Engineer: The target is an Hpt domain-containing protein from Tabrizicola, possibly just one domain of it: MQRIDPLPHRFDRDRFLRLIELVGPEMAPTLLAQLVADLGDCNRRMTAGCETADWALLRETSHDLIALGGSCGAMELQDLAQQLNSAAHEQDHGGLERLAPVVASQITALLALIRATPETGPVPW

The starting nanobody, numbered sequentially along the chain, is: QVQLQESGGGLVQPGGSLRLSCAASGTLVFILNMGWYRQAPGKERELVASIDFDGDTDYAESVEGRFTISRDNVKNTLYLQMNSLKPEDTAMYYCRDYLGRSWGQGTQVTVSS

Predicted structure:
Amino acid sequence: MQRIDPLPHRFDRDRFLRLIELVGPEMAPTLLAQLVADLGDCNRRMTAGCETADWALLRETSHDLIALGGSCGAMELQDLAQQLNSAAHEQDHGGLERLAPVVASQITALLALIRATPETGPVPW
Amino acid sequence: QVQLQESGGGLVQPGGSLRLSCAASGTLVFILNMGWYRQAPGKERELVASIDFDGDTDYAESVEGRFTISRDNVKNTLYLQMNSLKPEDTAMYYCRDYLGRSWGQGTQVTVSS
């Protein structure tokens, strides 16, 4: 494994590795695939919510991102998702415009990290 | 896909106790970050308690000290132990799996004299 994309900001490596260890080697591939699917879905839902000013969709999506970020050790993503949730509650268009690209960037970084995570053996990141 | 089934609700007198269960089933049984919510008639659904995979818990102020959330990863089951119940706790109680975007069907808790 040579080079990967930039890591998520404020990534808690031990928390993510504990999550993988908790589910065990039999279920880890299923967990990793589920995380990729859920993060991708959240990114798509955020994009759609921003395009249509769908505040309910944005509140739901940001709640999902808070949980995903926290579970994966992506602490900056979790904080940004909390801010996105607040912006959606306040219907803050300016806040949404500022936050959405940064949230998307952190989702992309986390996806790259998850995809680079081997089922067994040492991590390259 | 995770499917959720709540149980353990019922009618109880003030000061009584109940233990709610939420069984996760299906082809994927991950209990990574889960929570209990409740909805009283005419009110919005509110978070009651949550637990992450690391075991860190959080509680609504109205239930702290009286309710305890816990998880059995072998049985893939989430629990809510409710002690010192009050009429204000009367609601439909739901569990939710944040990673699977799943809600359970709910279990009714009624606290009345």

Analyst: Every structure and outcome here is computed, not measured in a lab.

Engineer: L99G removes a CDR3 leucine that rests against target L35 and L68. True or false: predicted binding changes very little from the start, our initial reference.

Analyst: False; it deteriorates, and no reliable pose emerges. The leucine probably gives this design a hydrophobic anchor.

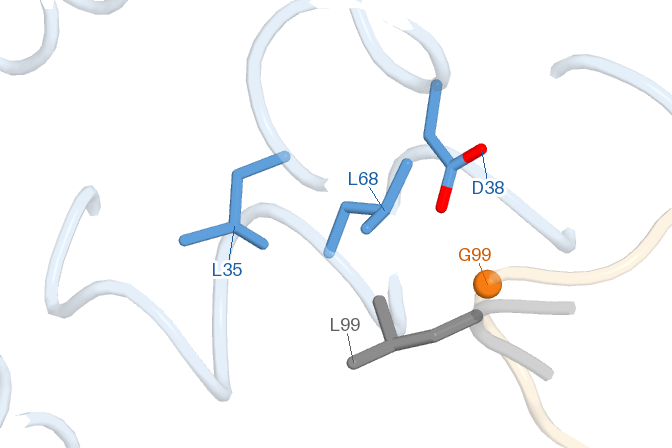
L99G near target L35, D38 and L68, with the old side chain gray, the new one orange and target residues blue. Each close-up shows one of several predicted models, with close polar atoms joined by dashes; some don't hold up in repeat predictions, and the text doesn't count them.

Engineer: Is L32E/N33I/R101Y a predicted gain or loss? In CDR1, L32 touches target L19 and N33 touches target A67. CDR3's R101 pairs with target D38 and D41, near target R45.

Analyst: Seemingly a loss, with the pose uncertain. Putting charge beside a leucine or giving up salt bridges could each hurt.

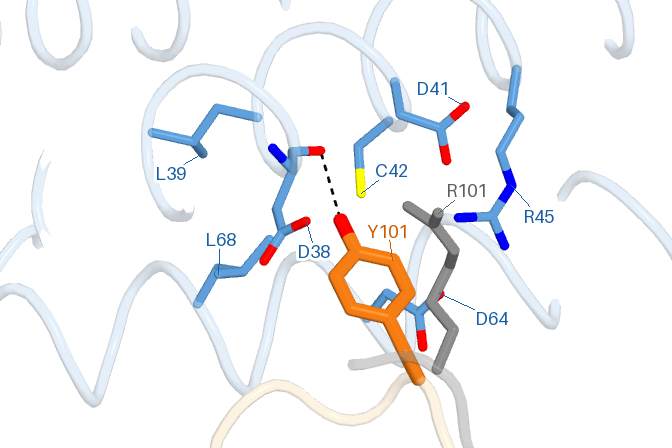
R101Y near target D38, D41 and R45.

Engineer: V29R/F53W/L99G: stronger or weaker in the prediction? CDR1's V29 has no stable contact, CDR2's F53 lies against target R15, R18, L19, L22 and S71, and L99 meets target L35 and L68.

Analyst: Far stronger, and this becomes the reference. R29 forms a salt bridge with target D38, which R101 releases. W53 keeps the old contacts and hydrogen-bonds to the backbone of target S71. G99 has no steady partner, so the other edits presumably outweigh the missing leucine.

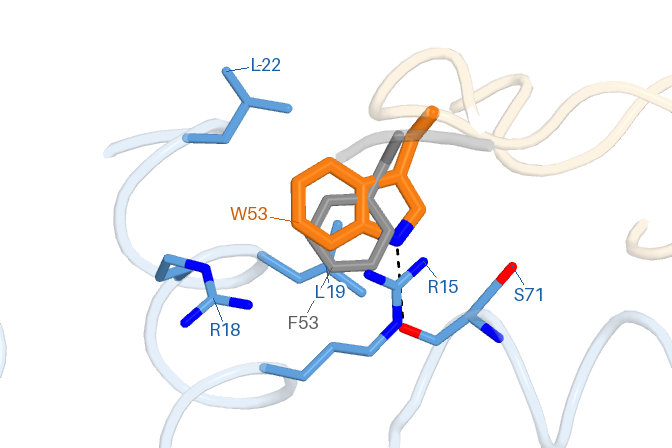
F53W with target R15, R18, L19, L22 and S71.

Engineer: F30Y/W53Q/R96D changes an unengaged CDR1 residue, that tryptophan, and a CDR3 arginine paired with target D64. True or false: predicted binding hardly moves.

Analyst: False; it deteriorates sharply, with no dependable pose. Losing the large ring and placing an acid near target D64 are both plausible causes.

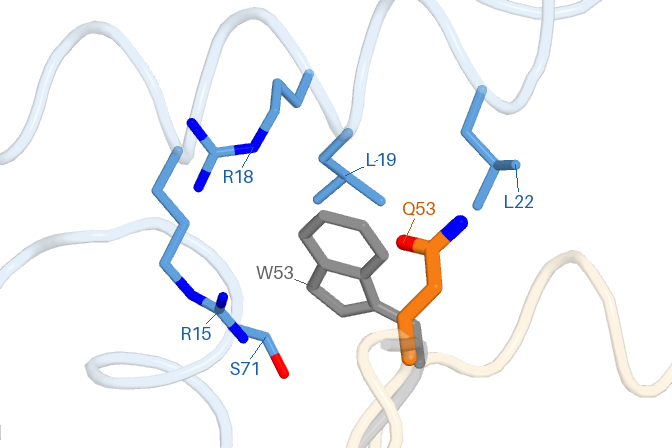
W53Q laid onto the earlier pose, with target R15, R18, L19, L22 and S71.

Engineer: Is R29V, replacing the partner of target D38, a predicted gain or loss?

Analyst: Seemingly a large loss. Valine finds no lasting contact. This isolates R29 and suggests its salt bridge is central to the earlier gain.

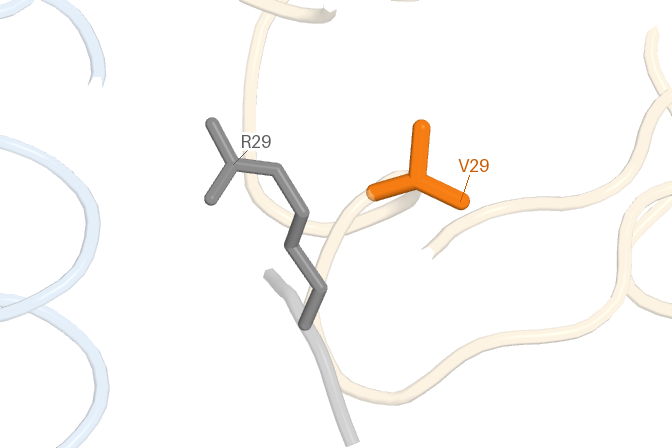
R29V, with the old binder laid onto the new pose and no target residue close enough to draw.

Engineer: G99K adds a side chain where glycine has no steady contact. Is predicted binding stronger or weaker?

Analyst: Weaker. K99 touches target D38 and pairs with target D41, but also approaches target R45. Repulsion may cancel the benefit.

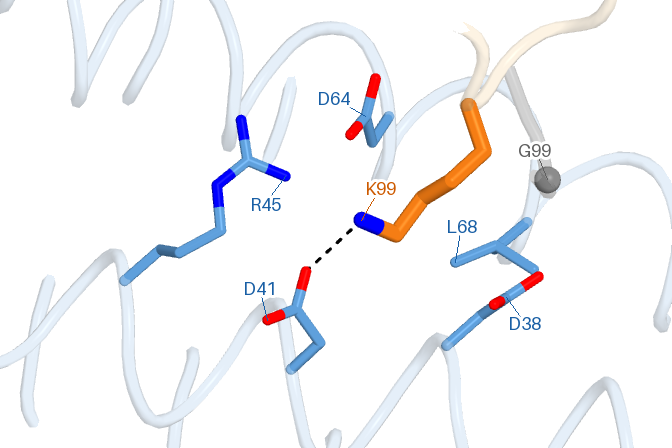
G99K with target D38, D41 and R45.

Engineer: F30I replaces the unengaged phenylalanine. True or false: predicted binding stays much the same.

Analyst: False; it improves, and we carry I30 forward. It nestles against target V23, M27, T30 and L31, while its backbone hydrogen-bonds to target Q34. The smaller, branched side chain seems to fit this largely nonpolar patch. Binder R96 and W103 also reach target E60.

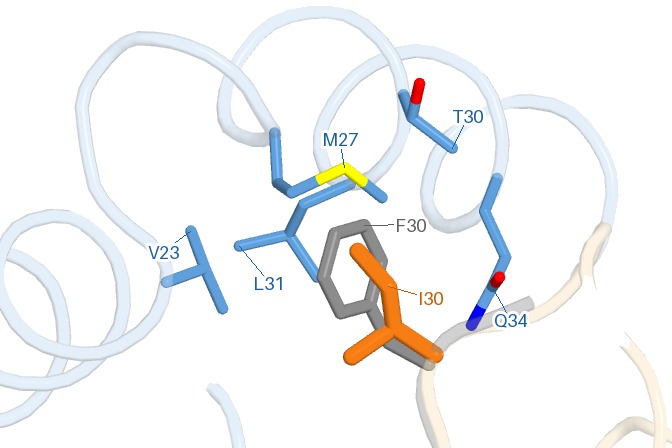
F30I with target V23, M27, T30, L31 and Q34.

Engineer: D54E lengthens a CDR2 acid paired with target R15. A predicted gain or loss?

Analyst: Seemingly a loss. E54 reaches both target R15 and R18. Binder N33 gains hydrogen bonds, while L32 and D52 lose contacts with target S71. These trades don't clearly explain the result.

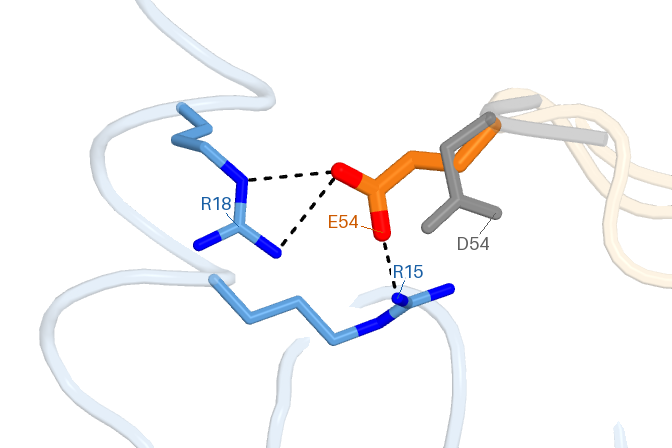
D54E with target R15 and R18.

Engineer: I30F/R96K/R101K alters the isoleucine on that patch, R96 pairing with target E60 and D64, and R101 pairing with target D41. Stronger or weaker, as modelled?

Analyst: Weaker. F30 and K96 hold no steady contacts, although K101 pairs with target D38 and D41. Either disengagement could be responsible; keeping a charge evidently doesn't guarantee keeping its salt bridges.

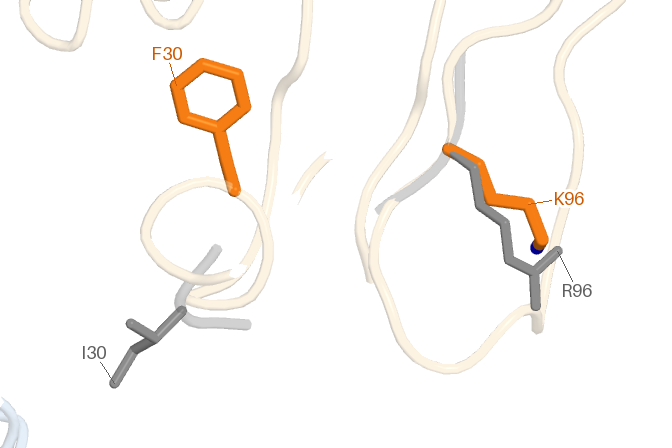
I30F/R96K, with the old binder laid onto the new pose and no target residue close enough to draw.

Engineer: Take R29V with I30 present, where R29 touches target Q34 and pairs with D38. True or false: predicted binding changes very little.

Analyst: False; it falls steeply, and the pose becomes uncertain. I30 apparently cannot make up for the missing arginine.

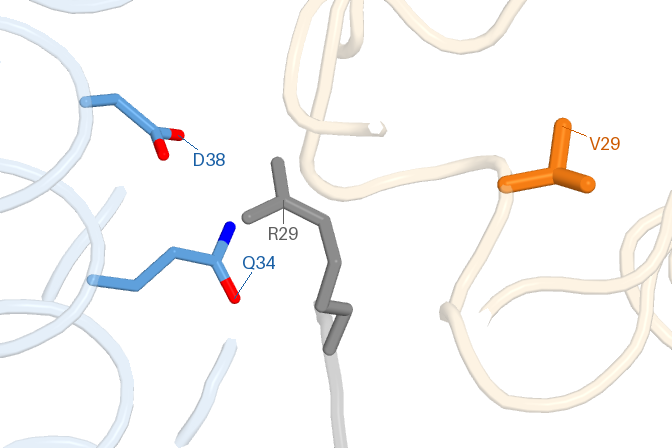
R29V laid onto the earlier pose, with target Q34 and D38.

Engineer: I30R/D54S/R101L changes the residues facing the nonpolar patch, target R15 and target D41, respectively. A predicted gain or loss?

Analyst: Seemingly neither; a wash, so the reference stays. R30 and L101 disengage, but S54 hydrogen-bonds to target R15 and binder D56 picks up a salt bridge to it. Such replacements may offset the losses.

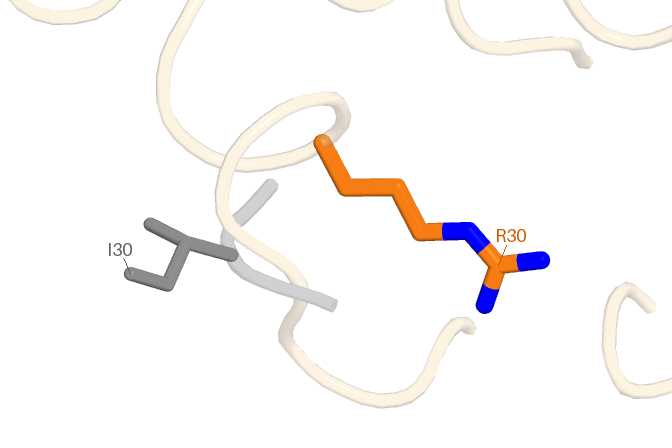
I30R, with the old binder laid onto the new pose and no target residue close enough to draw.

Engineer: R29G/D52Q/R101T replaces the partners of target D38, R15 and D41; CDR2's D52 also hydrogen-bonds to target S71. Is predicted binding stronger or weaker?

Analyst: Far weaker. Q52 keeps that hydrogen bond, but G29 loses contact and T101 only grazes target D41. All these salt bridges vanish, though losing R29 might be enough.

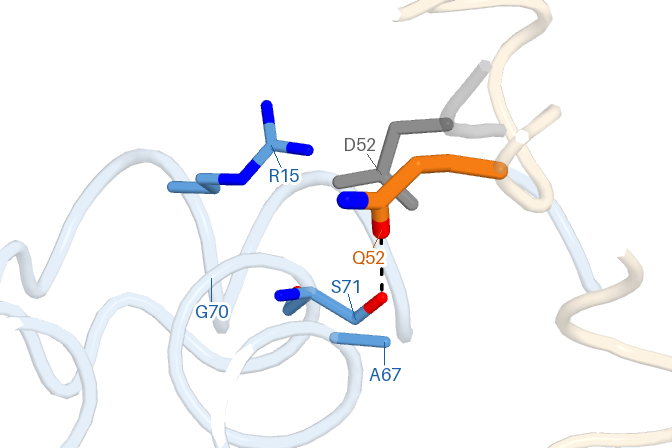
D52Q with target R15, A67, G70 and S71.

Engineer: G99L restores leucine where glycine just brushes target D38 and D64. True or false: predicted binding barely changes.

Analyst: True, and we keep glycine. L99 contacts target L31, Q34 and L35, with a backbone hydrogen bond to Q34. But the pose shifts and R29 loses target D38, so the two anchors seem to compete.

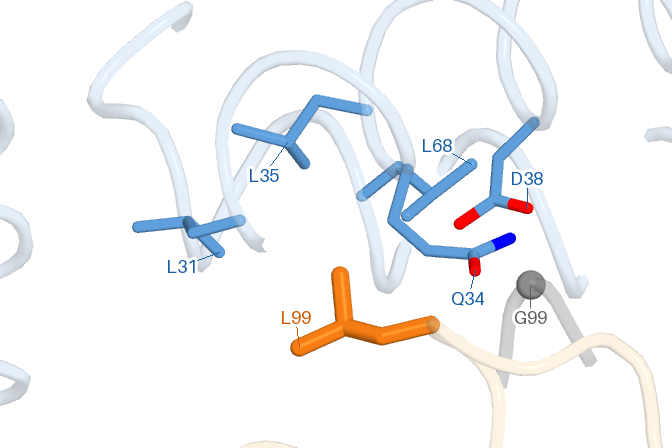
G99L, with the old binder laid onto the new pose, near target L31, Q34, L35 and D38.

Engineer: N33A/G99K/R101H changes the asparagine on target A67, that glycine, and the arginine on target D41 and R45. A predicted gain or loss?

Analyst: Seemingly a loss. A33 scarcely reaches target A67, and H101 disengages. K99 takes over target D41, again near R45. That fits the earlier lysine result, but the blame can't be separated.

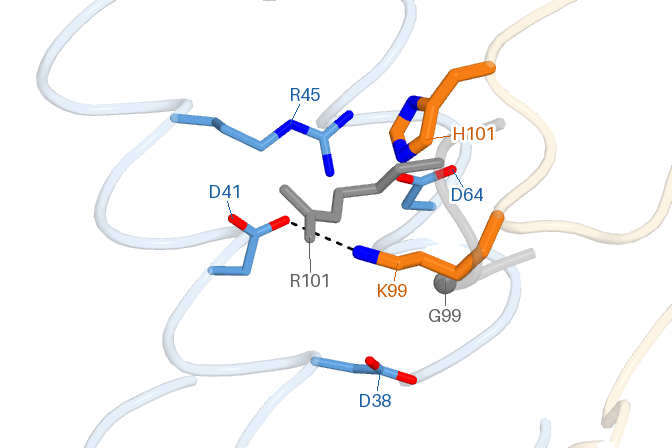
G99K/R101H with target D38, D41, R45 and D64.

Engineer: Y98F removes the hydroxyl from a CDR3 ring resting on target A67. Stronger or weaker in the prediction?

Analyst: Stronger, making this the reference. F98 touches target H63 as well as A67, and the binder's framework L47 also meets H63. Without the polar tip, the ring may settle more snugly.

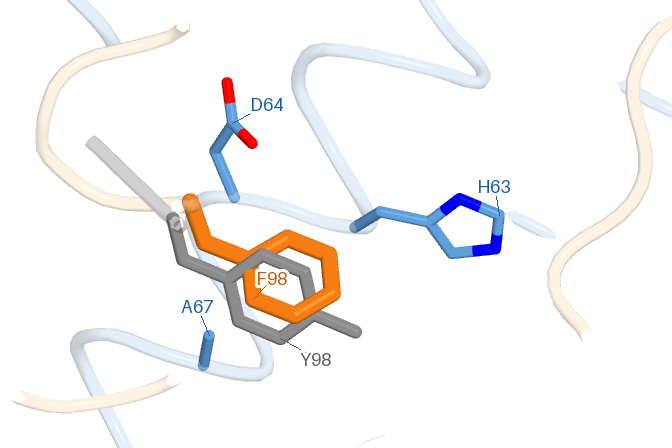
Y98F with target H63, D64 and A67.

Engineer: Consider D54E on this reference, where D54 still pairs with target R15. True or false: predicted binding changes very little.

Analyst: True. E54 again adds target R18, while contacts with target S71 pass from binder L32 and D52 to N33. The extra salt bridge brings no apparent advantage in either background.

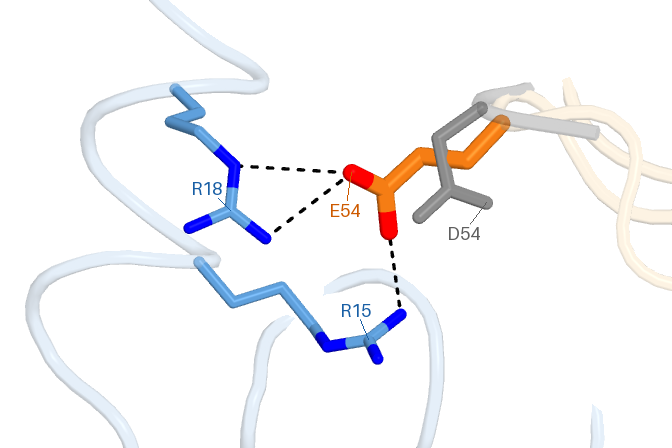
D54E beside target R15 and R18.

Engineer: With F98 present, is R29V a predicted gain or loss? R29 still meets target Q34 and D38.

Analyst: Seemingly a large loss. V29 is unengaged, the pose moves, and I30 loses target M27 and its hydrogen bond to target Q34. The arginine probably helps position CDR1.

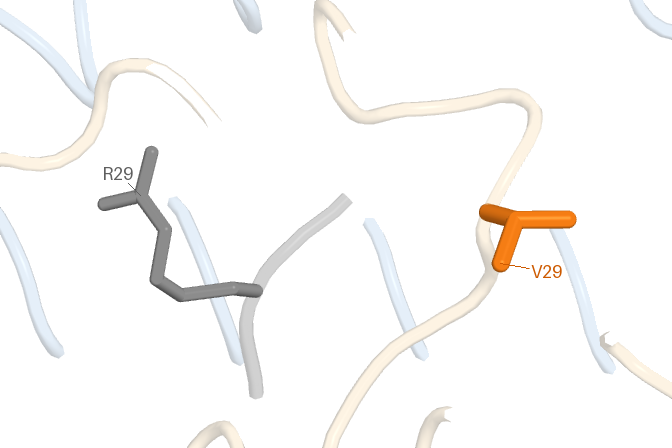
R29V, with the old binder laid onto the shifted pose and no target residue close enough to draw.

Engineer: L28D changes a CDR1 leucine that skims target T30 and Q34. Is predicted binding stronger or weaker?

Analyst: Neither; about equal. D28 only grazes target T30, so this position is probably too peripheral to matter much.

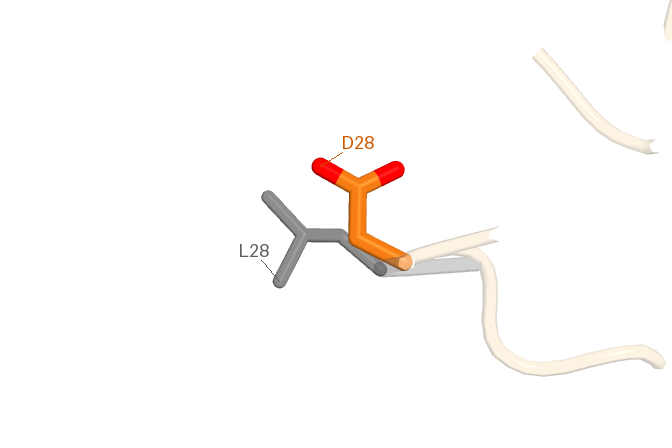
L28D, with no target residue close enough to draw.

Engineer: L28V/D54N/F98W changes that leucine, the acid on target R15, and the ring on target H63 and A67. True or false: predicted binding hardly changes.

Analyst: False; it deteriorates greatly. V28 stays peripheral, N54 gives up the salt bridge, and W98 keeps the same partners. Lost charge or added bulk could matter, but the contacts don't explain so large a drop.

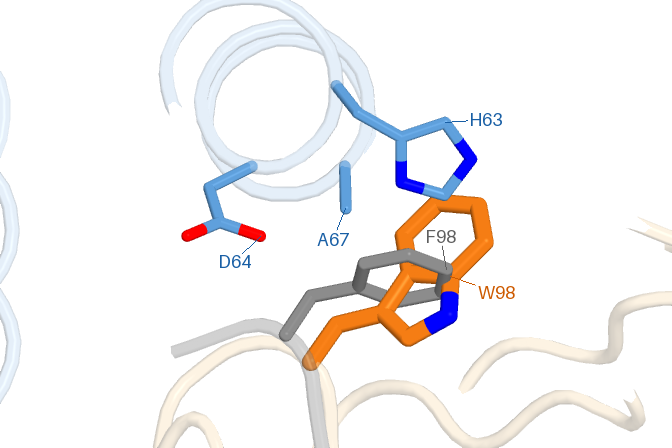
F98W with target H63, D64 and A67.

Engineer: Which design is best overall?

Analyst: V29R/F30I/F53W/Y98F/L99G, predicted to bind far better than the start, with a confidently modelled interface: QVQLQESGGGLVQPGGSLRLSCAASGTLRIILNMGWYRQAPGKERELVASIDWDGDTDYAESVEGRFTISRDNVKNTLYLQMNSLKPEDTAMYYCRDFGGRSWGQGTQVTVSS

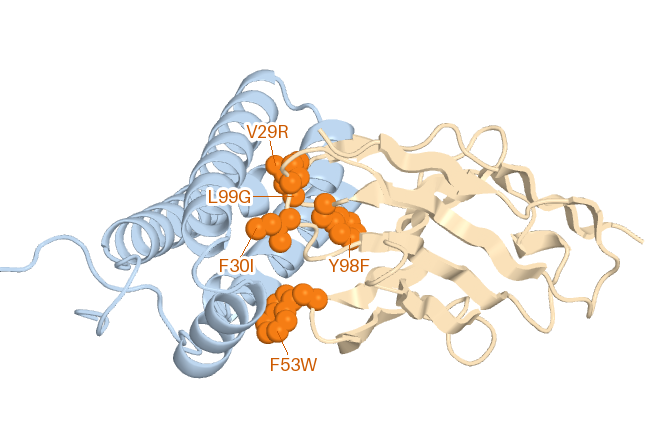
The final complex, with the target pale blue, the binder pale orange and changed side chains as orange spheres.

Engineer: What does this target want from a binder?

Analyst: Most clearly, the predictions favor arginine at binder position 29, paired with target D38. They also favor isoleucine at 30 against the patch around target M27 and L31, and phenylalanine at 98 against target H63 and A67.

The best design also places W53 between target R15, L22 and S71, D52 and D54 by target R15, R96 by target E60 and D64, and R101 by target D41. Their individual contributions are less certain. Binder position 28 appears tolerant, and 99 accepts glycine or leucine once R29 is present.

The predictions argue against removing R29, putting lysine at 99 near target R45, or assuming that another salt bridge means tighter binding.